# Mutations in a nanobody modelled against a bacterial PqqD family protein

Target, a bacterial PqqD family protein: MTTGTKIYEGGRGLGGAQVTVDGQPLDPRFDVRTFSPMGFEWTYEGDAPRQLALALLCDHLGDPARALALTEDFMRRVVAELDNAWMLTSEEIEAALPR

Starting nanobody (numbered sequentially along the chain): QVQLVESGGALVQPGGSLRLSCAASGFTVRDHVMRWYRQAPGKEREWVAGMLKRGDITSYEDSVKGRFTISRDDARNTVYLQMNSLKPEDTAVYYCNVLIDEFYWGQGTQVTVSS

In silico complex, binder last:
Amino acid sequence: MTTGTKIYEGGRGLGGAQVTVDGQPLDPRFDVRTFSPMGFEWTYEGDAPRQLALALLCDHLGDPARALALTEDFMRRVVAELDNAWMLTSEEIEAALPR
Amino acid sequence: QVQLVESGGALVQPGGSLRLSCAASGFTVRDHVMRWYRQAPGKEREWVAGMLKRGDITSYEDSVKGRFTISRDDARNTVYLQMNSLKPEDTAVYYCNVLIDEFYWGQGTQVTVSS
């Protein structure tokens, strides 16, 4: 693992969907925008997937305004296409952003 | 049964090129995110390149960006890593990787860049 690379992981357990960044729970960033108060989902398009997209982008970019602006596209192109168990690196998130 | 077999590692001079192959069985490569990692002597295994299921979203660790290219051949169920402008720092065992229900790894293929 290179310096500066973050690892995001998601999976499903008995307690429901769980998402981590470098082993720690990912902040859903309800302070920025609440799309789904019930938390994160993936593999389809919807408000819970939008919440995950926002959270990933906020953590990766460190810029909530930019993260909000990119949320819909990232949800459709990345979050909706994730497998039930998934991993993304910070470089993979960056590569999915528009140029 | 999921299996990954890397090949193509060799001894090359600095500035040279290699293409690594990862033959997959037990799953279809286009249906999963495929990745390459490498492990240099005395160091932890580190991510090198990834390809999302779309195939058009590829990403690379900073030190290899512009020099390495990940690709796949869906008909042969095989993933490739084209490595150009090789440097001594690229010397490592290279591993192909997939996450399905758990992480699967191949045995690795040795790349050595030395004059």

All structures and changes in binding described here were predicted by computer, and none was measured.

Trial 1. L52D+E102G was applied to the starting nanobody, the first working design. L52 in CDR2 had grazed target L88 and E92, while E102 in CDR3 had no stable contact. The pair was expected to reduce affinity and was dropped. No reliable binding pose emerged. An aspartate beside target E92 could be repelled, although the two mutations were not separated here.

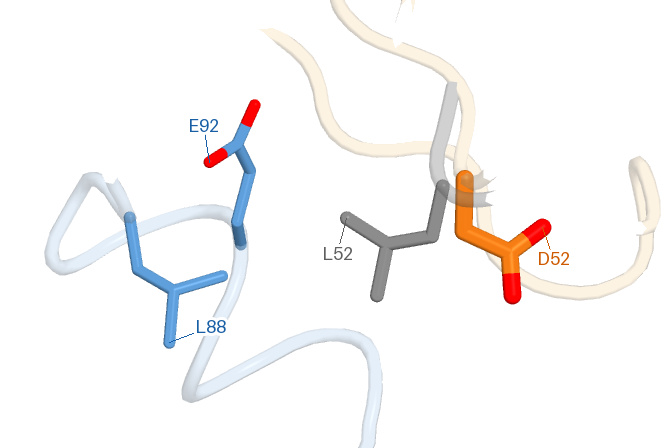
L52D overlaid on the earlier pose near target L88 and E92, with the old side chain gray, the new one orange and target residues blue. Only one of the repeated predictions is pictured each time, with dashes for its possible hydrogen bonds; a bond that most other predictions lack is treated as absent in the text.

Trial 2. V33N+F103I replaced a CDR1 valine that brushed target E92 and a CDR3 phenylalanine that lay against target M87. Affinity was expected to be enhanced, and this became the working design. Neither new residue made a lasting contact, so the contacts did not explain the gain.

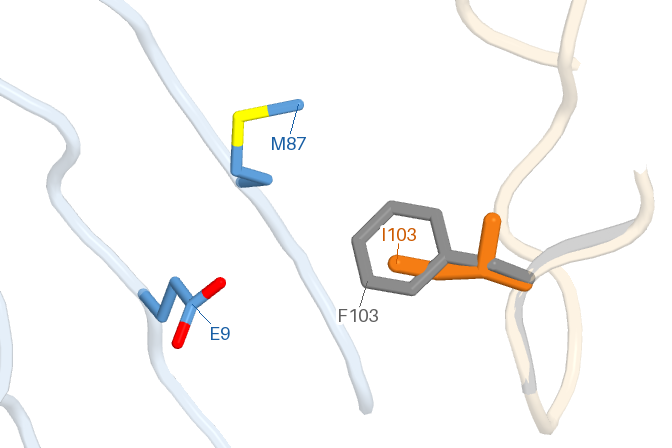
F103I with target E9 and M87.

Trial 3. L99G removed a CDR3 side chain that had rested on target A85 and W86. The mutation was expected to enhance affinity and was kept. G99 only skimmed target D83 and A85, but binder H32 now met D83, and binder I100 formed backbone hydrogen bonds with target N84 and A85. Glycine may have let the loop settle against the target's main chain.

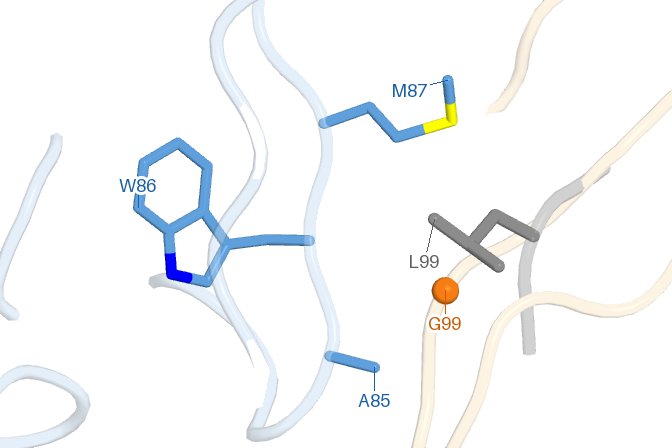
L99G with target A85, W86 and M87.

Trial 4. I103P altered a residue that by now contacted target A85, W86 and M87. Enhanced affinity was expected, and the proline was carried forward. P103 retained only A85, while framework W47 exchanged target E91 and E92 for I7 and M87, and binder I57 reached E92. Proline restricts the backbone and may have steadied CDR3.

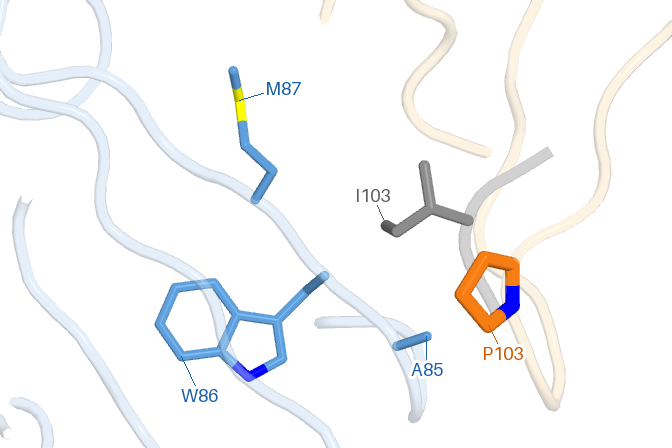
I103P with target A85, W86 and M87.

Trial 5. L52I+I57M changed two CDR2 residues, L52 lying against target E92, and I57 against the helical target residues E92, A95 and A96. A large reduction in affinity was expected, so neither was kept. The nanobody could not be placed with confidence. Both mutations preserved hydrophobicity, suggesting that shape mattered at one or both positions.

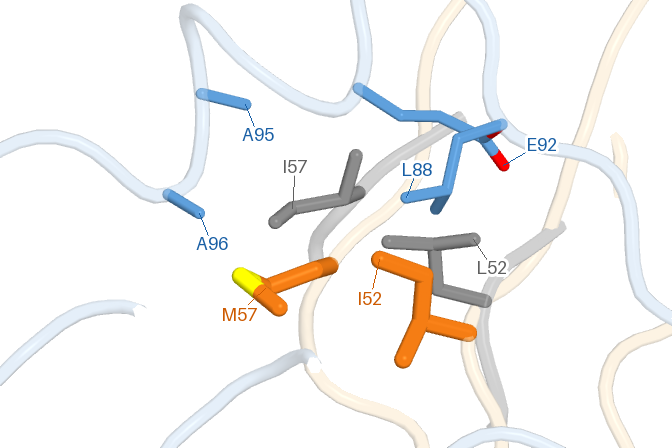
L52I+I57M with target L88, E92, A95 and A96.

Trial 6. In N33T+G99L, both original residues had only light contacts, N33 with target D83 and M87, and G99 with target D83, N84 and A85. The pair was expected to reduce affinity and was set aside. L99 again covered A85 and W86, T33 grazed target E92, and the pose shifted, separating binder L52 from E92. As in trial 3, the leucine variant fared worse, though T33 may have contributed.

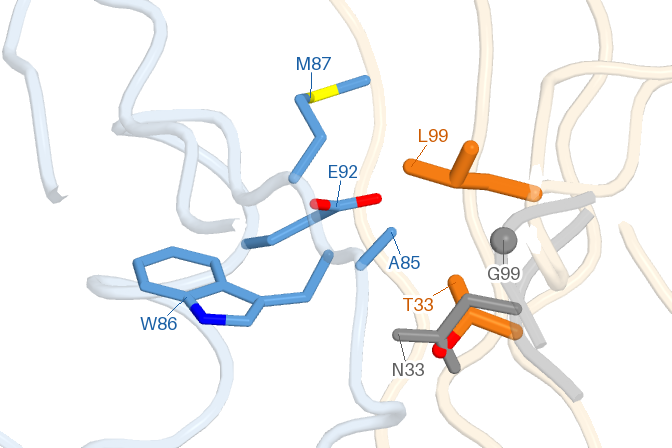
N33T+G99L with target A85, W86, M87 and E92.

Trial 7. G99P+E102R changed two CDR3 residues at the edge of target A85, with G99 also near D83 and N84. Together they were expected to reduce affinity sharply and were discarded. No dependable pose was obtained. Proline might have distorted the backbone beside binder I100, but the charge reversal could also have been responsible.

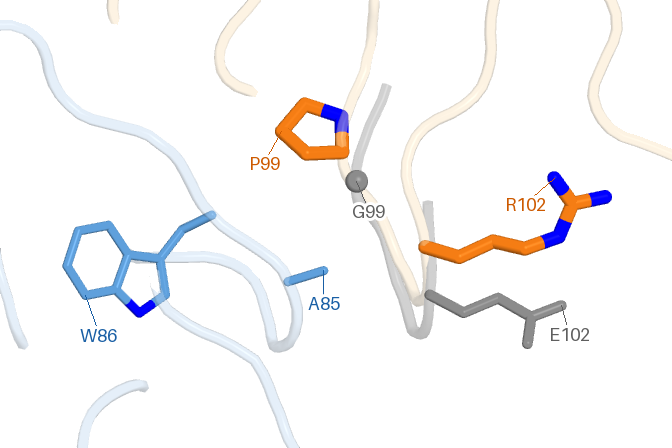
G99P+E102R with target A85 and W86.

Trial 8. E102G alone removed a side chain that scarcely reached target A85. Reduced affinity was expected, and E102 stayed. G102 kept the same faint contact, while binder W47 left target I7 and M87 and binder I57 left target E92. The effect was perhaps indirect, through the conformation of CDR3.

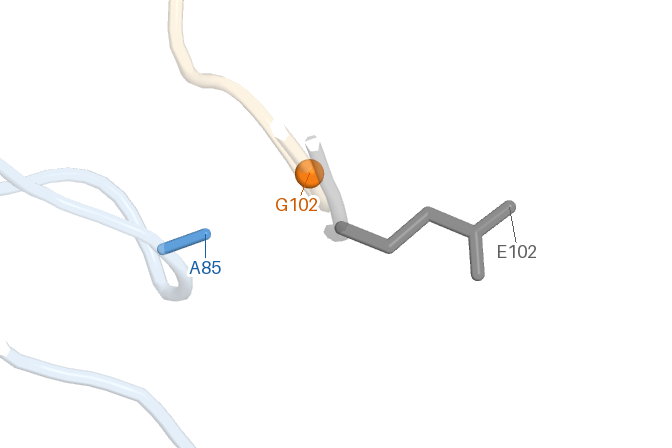
E102G with target A85.

Trial 9. R35L replaced a CDR1 arginine that lay along target M87, hydrogen-bonded to its backbone and formed a salt bridge with target E92. This was expected to reduce affinity greatly and was not retained. The complex had no reliable pose. Leucine cannot hydrogen-bond through its side chain, which probably left those polar target groups without a partner.

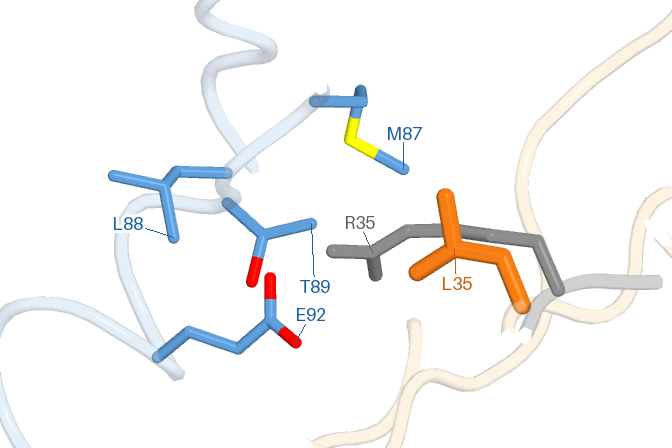
R35L with target M87, L88, T89 and E92.

Trial 10. I100L changed a CDR3 residue whose backbone was hydrogen-bonded to target N84. The mutation was expected to reduce affinity, so isoleucine remained. L100 bonded to both N84 and A85, yet binder L52 and I57 lost target E92. The added bond evidently did not compensate, and isoleucine's branching near the backbone may have suited the loop better.

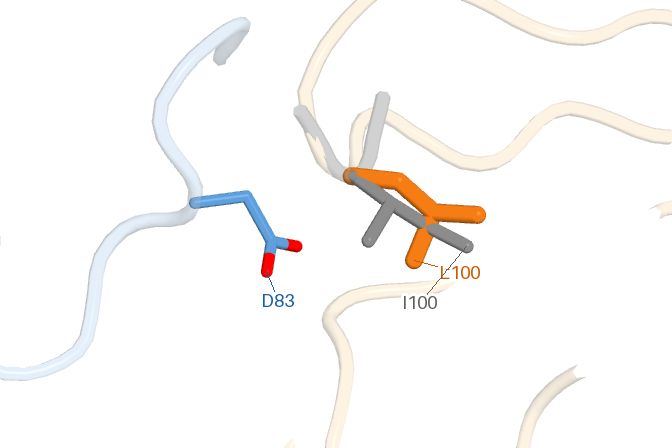
I100L with target D83.

Trial 11. T58N+E102W involved two marginal contacts, T58 in CDR2 with target E91 and E102 with target A85. Affinity was expected to be much reduced, and the working design was unchanged. No trustworthy pose was found, and such slight original contacts did not explain the loss.

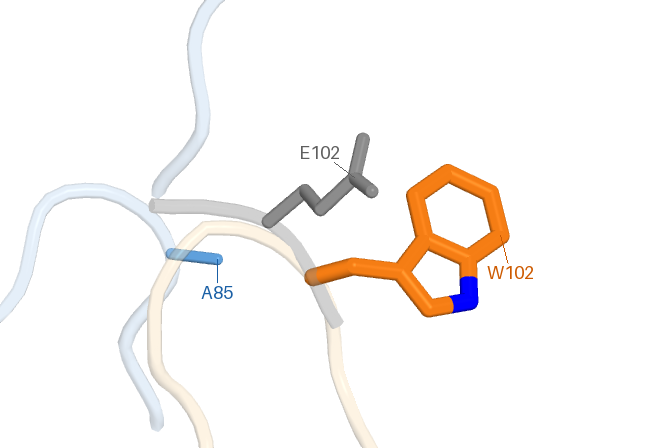
E102W with target A85.

Trial 12. H32R+N33L changed adjacent CDR1 residues. H32 had rested on target D83 and hydrogen-bonded to it, while N33 had brushed D83 and target M87. The pair was expected to reduce affinity substantially and was dropped. Its binding pose was uncertain. Either the longer arginine or the nonpolar leucine might have fitted poorly beside D83.

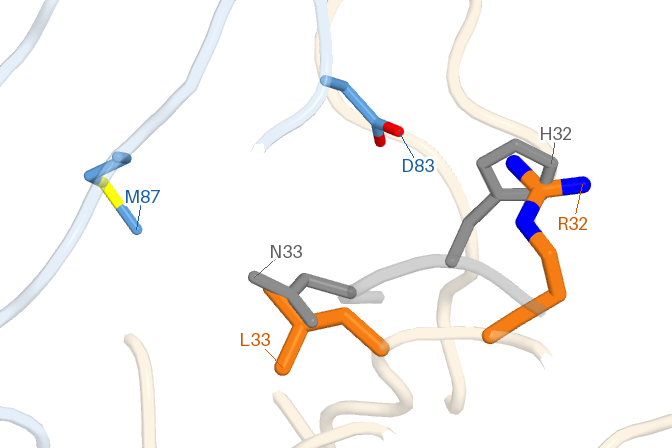
H32R+N33L with target D83 and M87.

Trial 13. R35Q+G99M replaced the arginine that bridged target M87 and E92, along with the glycine that skimmed target D83, N84 and A85. The combination was expected to enhance affinity and became the working design. Q35 retained contact with M87 and hydrogen-bonded to E92, while M99 spanned target A85, W86 and M87. Binder Y37 gained M87, and W47 returned to target E91 and E92. Glutamine apparently preserved the polar role of position 35, and flexible methionine may have fitted where branched leucine did less well. Neither could be credited alone.

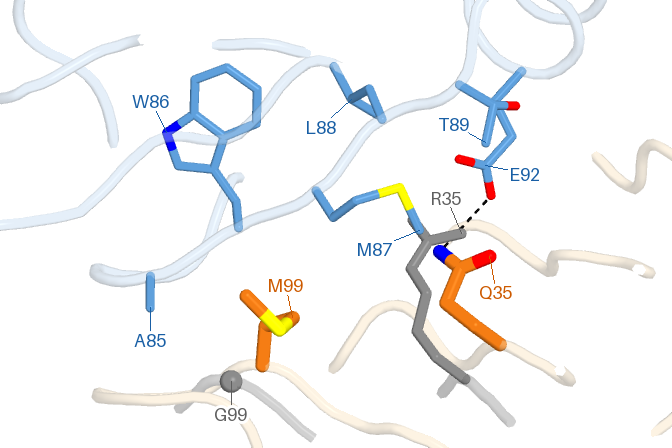
R35Q+G99M with target A85, W86, M87, L88, T89 and E92.

Trial 14. S59D altered a CDR2 serine nestled against target E91 and E92. Strongly reduced affinity was expected, and serine was retained. The variant had no credible pose, probably because the new carboxylate was repelled by the two glutamates.

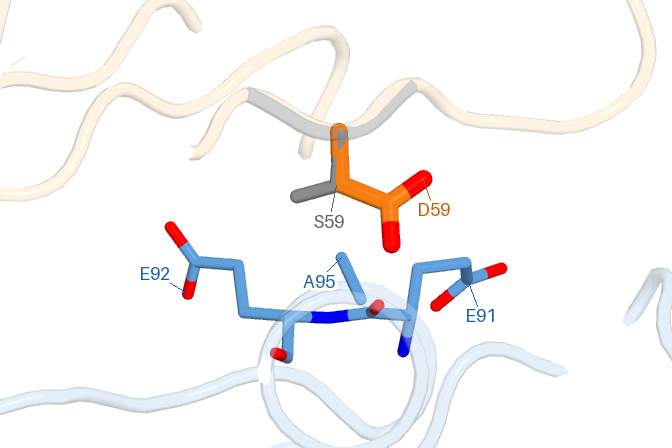
S59D overlaid on the earlier pose near target E91, E92 and A95.

Trial 15. R54S shortened a CDR2 arginine that lay against target E81 and formed a salt bridge with it. Affinity was expected to remain about the same, and the mutation was not adopted. S54 made no persistent contact. The bridge thus seemed dispensable, perhaps because neighbouring binder K53 also engaged E81.

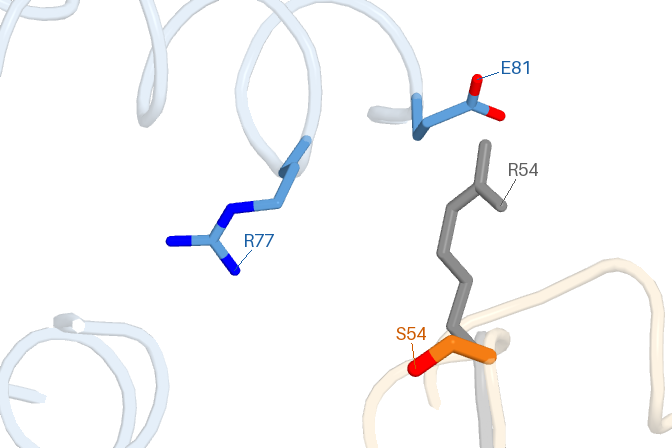
R54S with target R77 and E81.

Trial 16. G50A added a methyl group where CDR2 just reached target E92. It was expected to reduce affinity markedly, so glycine stayed. A50 pressed against E92, and both the hydrogen bond from binder Q35 to E92 and the salt bridge from binder R54 to target E81 disappeared. Even a methyl group apparently crowded E92.

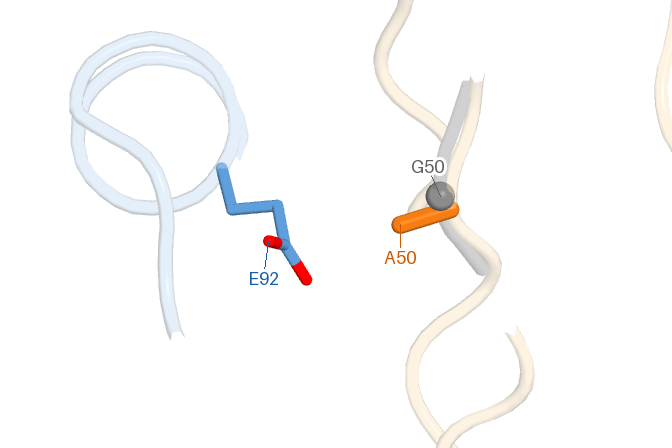
G50A with target E92.

Trial 17. H32R+M99N replaced the histidine bonded to target D83 and the methionine covering target A85, W86 and M87. A steep reduction in affinity was expected, and both were discarded. R32 formed a salt bridge with D83, but N99 did not reach M87. Binder K53 lost its salt bridge to target E81, and I100 its backbone bond to target N84. The new charge pair probably could not offset these losses, which could have come from either mutation.

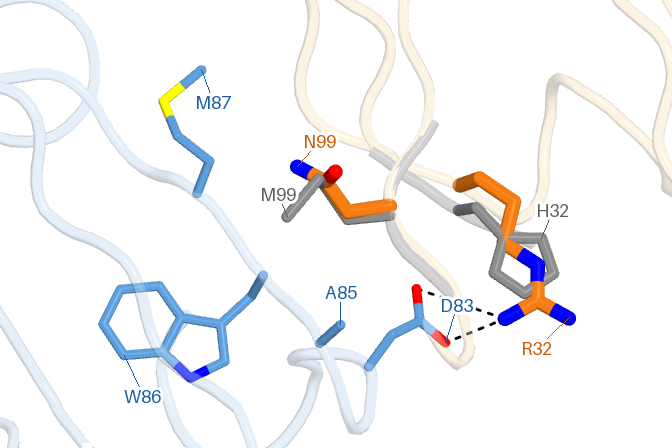
H32R+M99N with target D83, A85, W86 and M87.

Trial 18. Q35N+L52N changed two residues that met target E92, Q35 through a hydrogen bond and L52 through close packing; Q35 also touched target M87. The pair was expected to reduce affinity severely and was not kept. No pose could be assigned reliably. Asparagine may have been too short at 35, too polar at 52, or both.

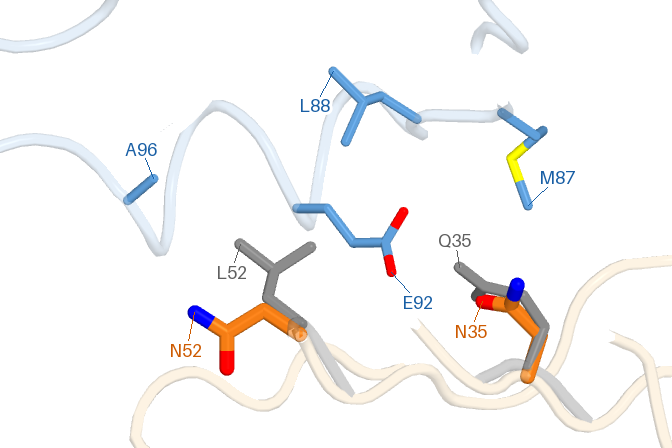
Q35N+L52N overlaid on the earlier pose near target M87, L88, E92 and A96.

Trial 19. I100F enlarged the residue whose backbone paired with target N84 and A85. Affinity was expected to be reduced, and I100 remained. Both hydrogen bonds survived, but binder M99 lost target M87. As with leucine, the side chain seemed to matter by influencing how other residues sat.

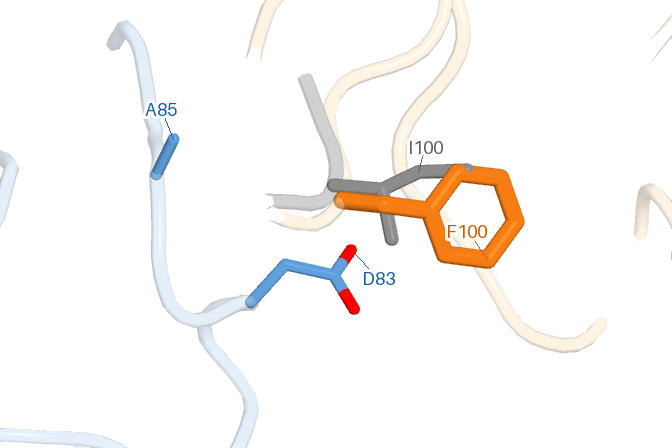
I100F with target D83 and A85.

The best design was that of trial 13, which carried V33N+R35Q+L99M+F103P. It had a confidently modelled interface and was expected to enhance affinity greatly over the start.

Final nanobody: QVQLVESGGALVQPGGSLRLSCAASGFTVRDHNMQWYRQAPGKEREWVAGMLKRGDITSYEDSVKGRFTISRDDARNTVYLQMNSLKPEDTAVYYCNVMIDEPYWGQGTQVTVSS

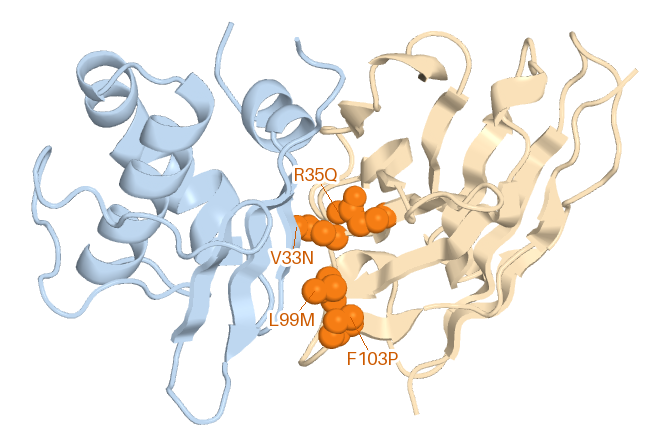
The final complex, with the target pale blue, the nanobody pale orange and side chains differing from the start as orange spheres.

Overall, the predictions favored a binder that covered target A85 to M87 and accommodated the acidic helix at E91 and E92. On the binder, this meant a long hydrogen-bond donor at 35, preferably glutamine when accompanied by M99, with glycine at 50 and a small neutral residue at 59. Binder Y37 and M99 covered M87, while W47, L52 and I57 lined the target from T89 to A96. Along the target loop, the favored arrangement had H32 at D83, K53 at E81 and isoleucine at 100 pairing with the N84 and A85 backbone. Proline at 103 and glutamate at 102 were preferred despite little direct contact, whereas R54 appeared optional. The predictions argued against negative charge at 59, added bulk at 50, and leucine at 35 or 99. Replacing H32 or L52 was also disfavored, though only ever tested alongside another mutation.